Side-chain changes in a minibinder against CutA

The starting design was a 70-residue helical minibinder modelled against the divalent-cation tolerance protein CutA from Gammaproteobacteria.

Target sequence: MYQIVLCTCPSNEVANEIAEALVKQSIAACVNIISNVSSVYLWQGNIEKNVEVQLIIKSKAAIFKQLADTITQLHPYDVPEIIALDISKGNQDYLTWLDESIHTHD

Starting design: QPLPPPDERLVSLWLTLTPAERRAFKRVRRRIKAGLPITDPDDRAAFESQAGRVEGMSPAEFHEALRNAR

The binder's first helix lay against target P10, E13 and L74 to P76. Its second helix presented basic side chains to target E17, D78 and nearby backbone. Its N-terminal prolines rested on target W43, and its last residue, R70, reached target E52, Y77 and D78. All structures and effects on binding reported here were computed, not measured. Each mutant was compared with the working design, the best obtained up to that point.

W14T+R29N likely disfavored complex formation, and severely. Binder W14 had packed against target L74, H75 and P76 and hydrogen-bonded to the L74 backbone, while R29 had bonded to the P76 backbone and formed a salt bridge with D78. The shorter replacements probably could not span these distances, but the mutant gave no reliable pose, and neither change could be blamed individually.

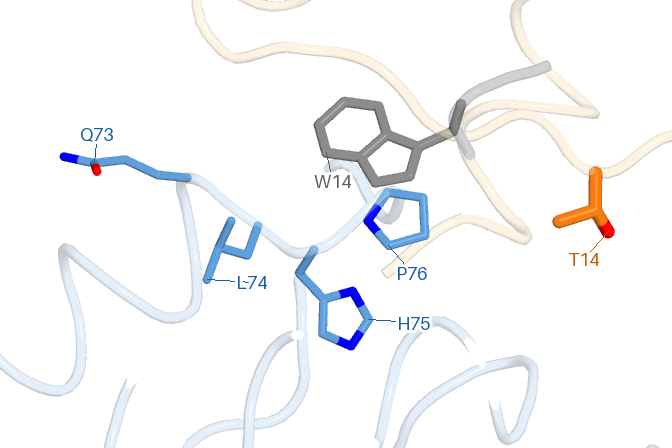
W14T laid onto the earlier design's pose near target L74, H75 and P76, with the old side chain gray, the new one orange and target residues blue. Each close-up shows one of several predicted models, with close polar atoms joined by dashes; the text follows the consensus of the predictions, so the two can differ.

The predicted affinity conferred by K26G trailed that of the working design. Binder K26 had donated hydrogen bonds to the backbone of target T72 and H75, whereas glycine made no lasting contact. The binder's N-terminal contacts also rearranged. Losing the lysine's amine plausibly explained the decline, although glycine may also have loosened the helix.

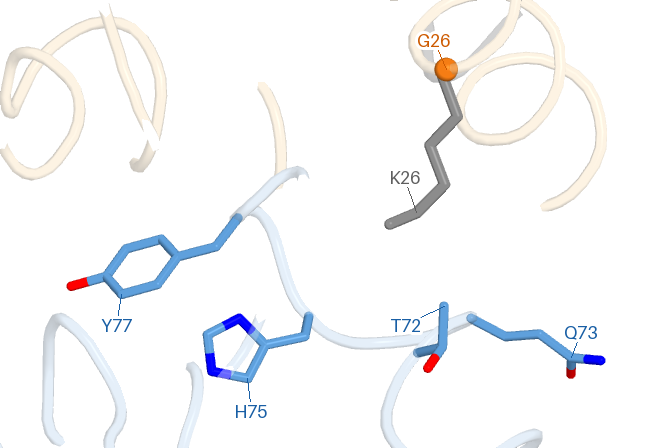
K26G near target T72, H75 and Y77.

W14I+R70D was expected to weaken the complex greatly. No dependable pose emerged. Isoleucine lacked the broad ring and hydrogen-bond donor that binder W14 had offered target L74 to P76, and aspartate put a negative charge where R70 had paired with target E52. Either could have caused the loss.

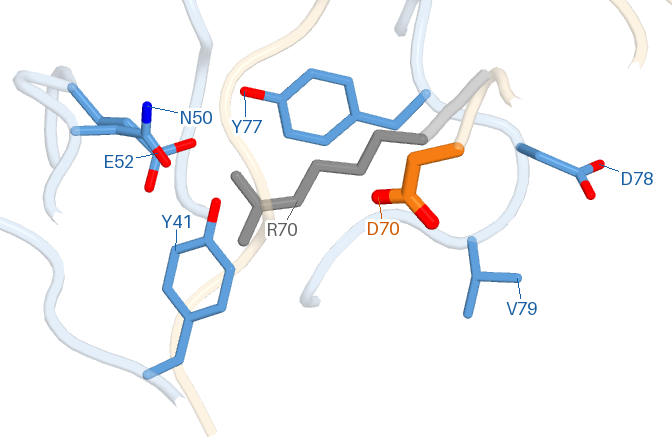
R70D laid onto the earlier design's pose near target Y41, E52, Y77 and D78.

Following V28I+R29V, the modelled complex was more stable, and this mutant became the working design. Neither new side chain touched the target consistently, so R29's bonds to target P76 and D78 were given up. The pose shifted, and binder P2, P4 and P5 left target W43. In exchange, binder L15 packed against target V14, K26 gained a hydrogen bond to the Y77 backbone, and the N68 backbone bonded to W43. The benefit may have come from this reseating, though it could not be assigned to either change.

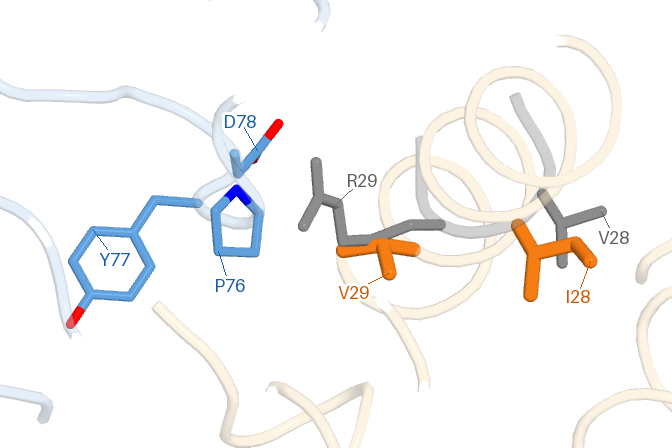
R29V and V28I near target P76, Y77 and D78.

A69R+R70L likely disfavored complex formation. In the working design, binder R70 lay against target Y41, W43 and Y77, hydrogen-bonded to Y41 and formed a salt bridge with E52. Leucine kept only the Y77 packing and a backbone-to-backbone hydrogen bond with D78. Binder A69 had grazed target W43, and arginine there found no stable partner, so moving the charge one position along did not restore the lost interactions.

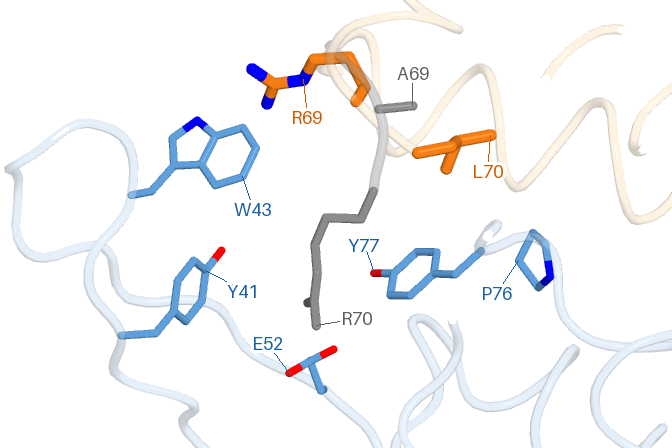
R70L and A69R near target Y41, W43, E52 and Y77.

The computed affinity conferred by V11A fell far below that of the working design. Binder V11 had packed against target P10, which alanine no longer reached, and the hydrogen bond from binder R70 to target Y41 also disappeared. So large a penalty for two methyl groups suggested that this small hydrophobic contact helped seat the whole binder.

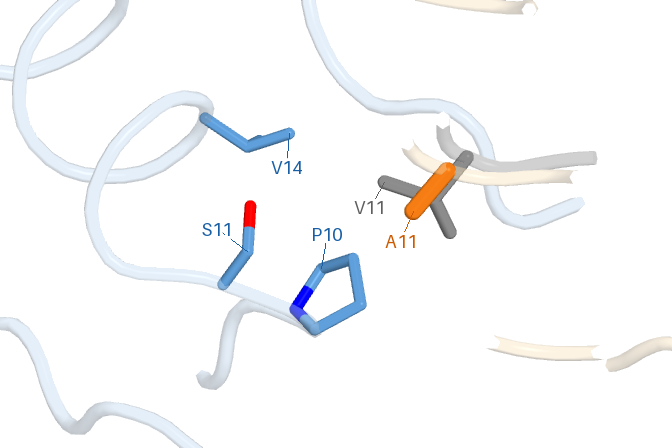
V11A near target P10, S11 and V14.

R70L alone was expected to weaken the complex greatly. The mutant could not be placed on the target with confidence. Leucine was hydrophobic enough for the aromatic surface of target Y41, W43 and Y77, but had no guanidinium group to offer E52 or the Y41 hydroxyl. The contacts did not explain why it had fared less poorly alongside A69R.

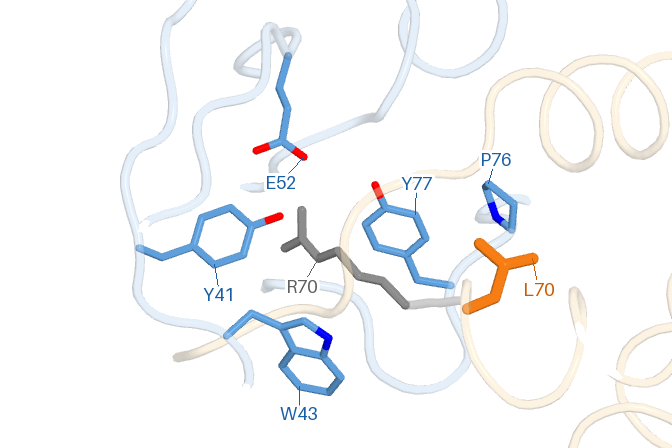
R70L near target Y41, W43, E52 and Y77.

Following F25E+A69L, the predicted complex was less stable. Binder F25 had brushed target P76, whereas glutamate made no persistent contact, and L69 packed against target D78. The pose moved, bringing the binder's N-terminus onto target W43 and V79 but separating binder L15, R30 and N68 from target V14, D78 and W43, respectively. Replacing a hydrophobic ring with a charge may have disturbed the binder's fold, but the two changes were not tested separately.

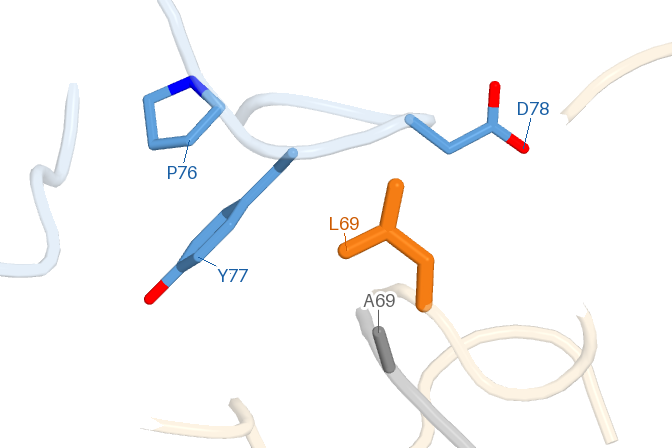
A69L near target P76, Y77 and D78.

D7S+K33H+P59Q likely left complex formation about the same, and the mutant was not retained. Binder positions 7 and 59 stayed off the target. H33 packed against target W43, where lysine had only skimmed W43 and D78. The backbone of binder R67 gained a hydrogen bond to target Q44 while R70 lost its bond to Y41, so gains and losses may have cancelled.

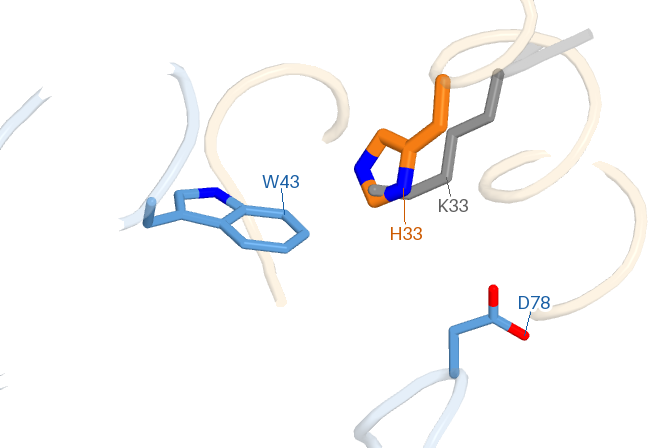
K33H near target W43 and D78.

The modelled affinity conferred by A69R+R70Y lagged far behind that of the working design. No trustworthy pose was obtained. Tyrosine could in principle stack with the target's aromatic residues, but could not replace the salt bridge from binder R70 to target E52. The result fitted a need for arginine at position 70, although A69R may have contributed.

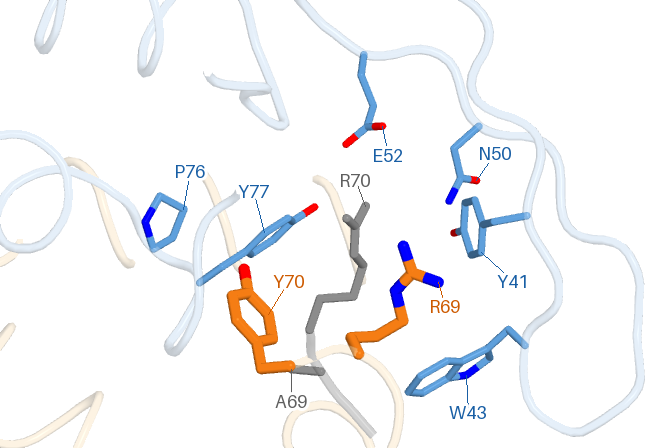
R70Y and A69R near target Y41, W43, E52 and Y77.

K26I+K33R was expected to weaken the complex severely. This mutant also lacked a credible pose. Binder K26 had been hydrogen-bonding to the backbone of target T72, H75 and Y77, which an isoleucine side chain cannot do, whereas K33R preserved the charge at a marginal contact. Together with K26G, this pointed to position 26 as the likelier cause, without isolating it.

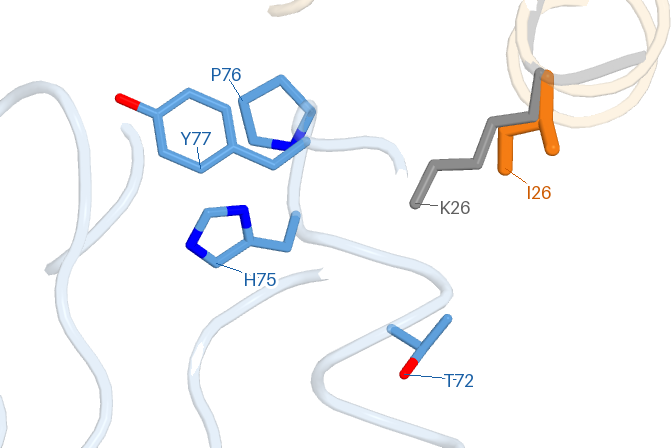
K26I laid onto the earlier design's pose near target T72, H75, P76 and Y77.

Following R70I, the computed complex was far less stable. Its pose was too uncertain for contacts to be assigned. Like leucine, isoleucine was shorter than arginine and uncharged, supporting the inference that the site around target Y41 and E52 needed reach and positive charge as well as nonpolar surface.

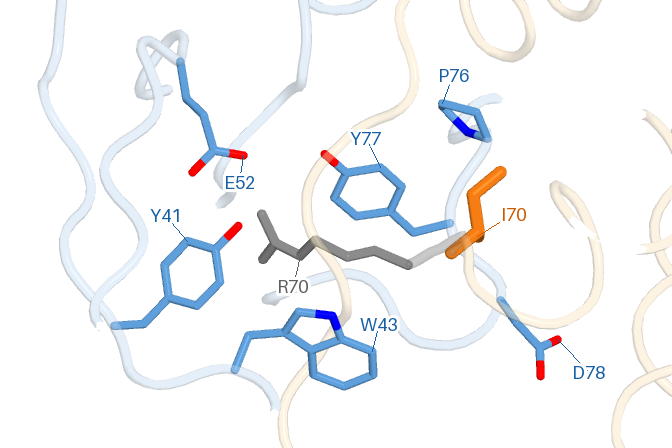
R70I near target Y41, W43, E52 and Y77.

A69F likely favored complex formation, and the change was carried forward. Where binder A69 had made only glancing contact with target W43, phenylalanine packed against P76 and Y77. Proline and tyrosine rings are good partners for an aromatic side chain, and burying their surface probably accounted for the gain. Neither arginine nor leucine at this position had shown that packing, although both had come with other changes.

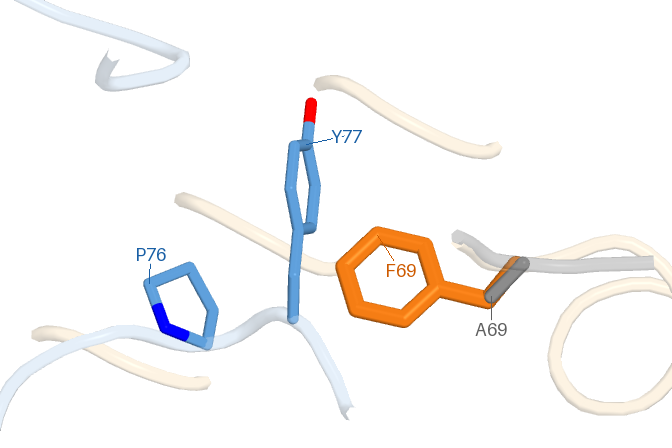
A69F near target P76 and Y77.

The predicted affinity conferred by V29M+G52A+E61D exceeded that of the working design, which this mutant replaced. Binder M29 packed against target D78, which the shorter valine had not reached. Positions 52 and 61 of the binder remained away from the target, though alanine may have steadied the third helix relative to glycine. The new contact was a plausible contributor, but the credit belonged to the three changes together.

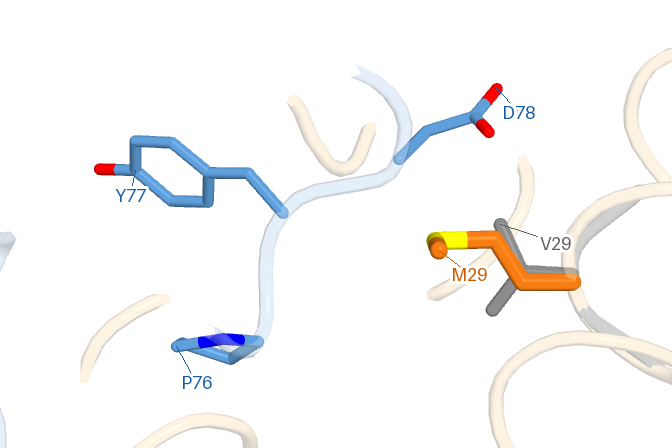
V29M near target P76, Y77 and D78.

L13I+F25Y was expected to weaken the complex. Binder position 13 had no lasting target contact with either side chain, and Y25 touched target P76 as lightly as phenylalanine had. The contacts therefore left the decline unexplained, although a branched isoleucine or an added hydroxyl could have upset packing within the binder.

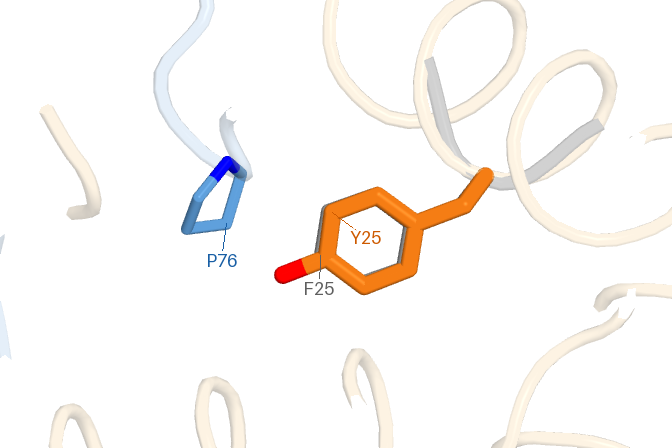
F25Y near target P76.

Following R67K, the modelled complex was about equally stable, and the change was not kept. Both arginine and lysine at this binder position only grazed target Q44, consistent with a peripheral site that tolerated either basic side chain.

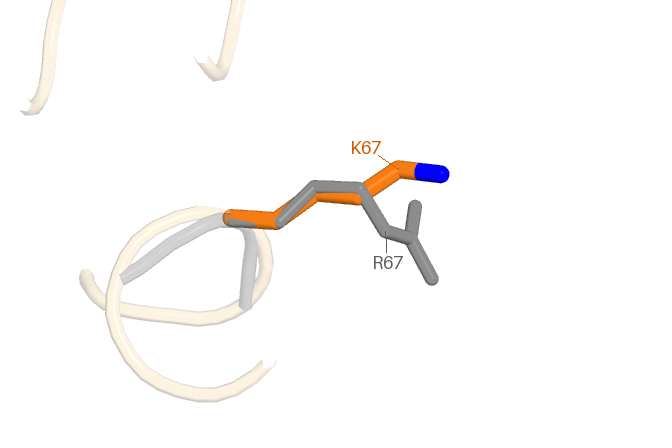
R67K, with no target residue close enough to be drawn.

The best design overall was the one obtained with V29M+G52A+E61D, and it differed from the start by V28I+R29M+G52A+E61D+A69F. It was predicted to bind far better than the starting design, with a confidently modelled interface.

Final design: QPLPPPDERLVSLWLTLTPAERRAFKRIMRRIKAGLPITDPDDRAAFESQAARVEGMSPADFHEALRNFR

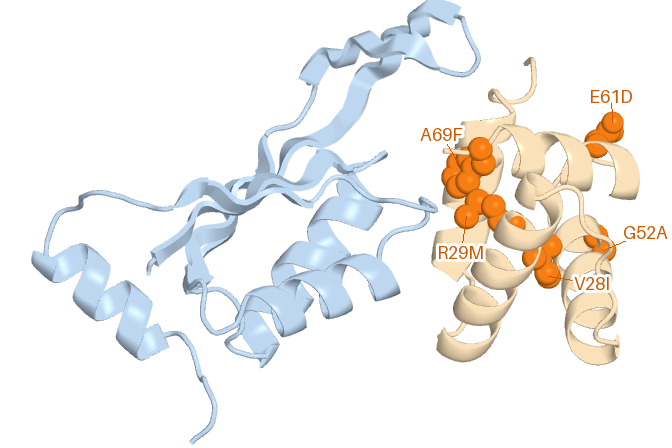
The whole final complex, with the target pale blue, the binder pale orange and side chains that differ from the start shown as orange spheres.

The predictions favored a binder that gripped the target's T72 to D78 stretch and the neighboring Y41, W43 and E52. The best-supported preferences were arginine at binder position 70, joining aromatic packing to a salt bridge with target E52; lysine at 26, donating hydrogen bonds to target backbone; valine at 11, covering target P10; and phenylalanine at 69, against target P76 and Y77. Tryptophan at 14 over target L74 to P76 and methionine at 29 against D78 were also favored, although changes there were only tested in combination. Binder L15 on target E13 and V14, the N68 backbone bond to W43, and salt bridges from R22 to E17 and R30 to D78 completed the interface but were never varied.

The predictions argued against uncharged or acidic residues at binder position 70, removing the amine at 26, and shrinking the side chain at 11. With less certainty, they also argued against replacing W14 or making F25 more polar.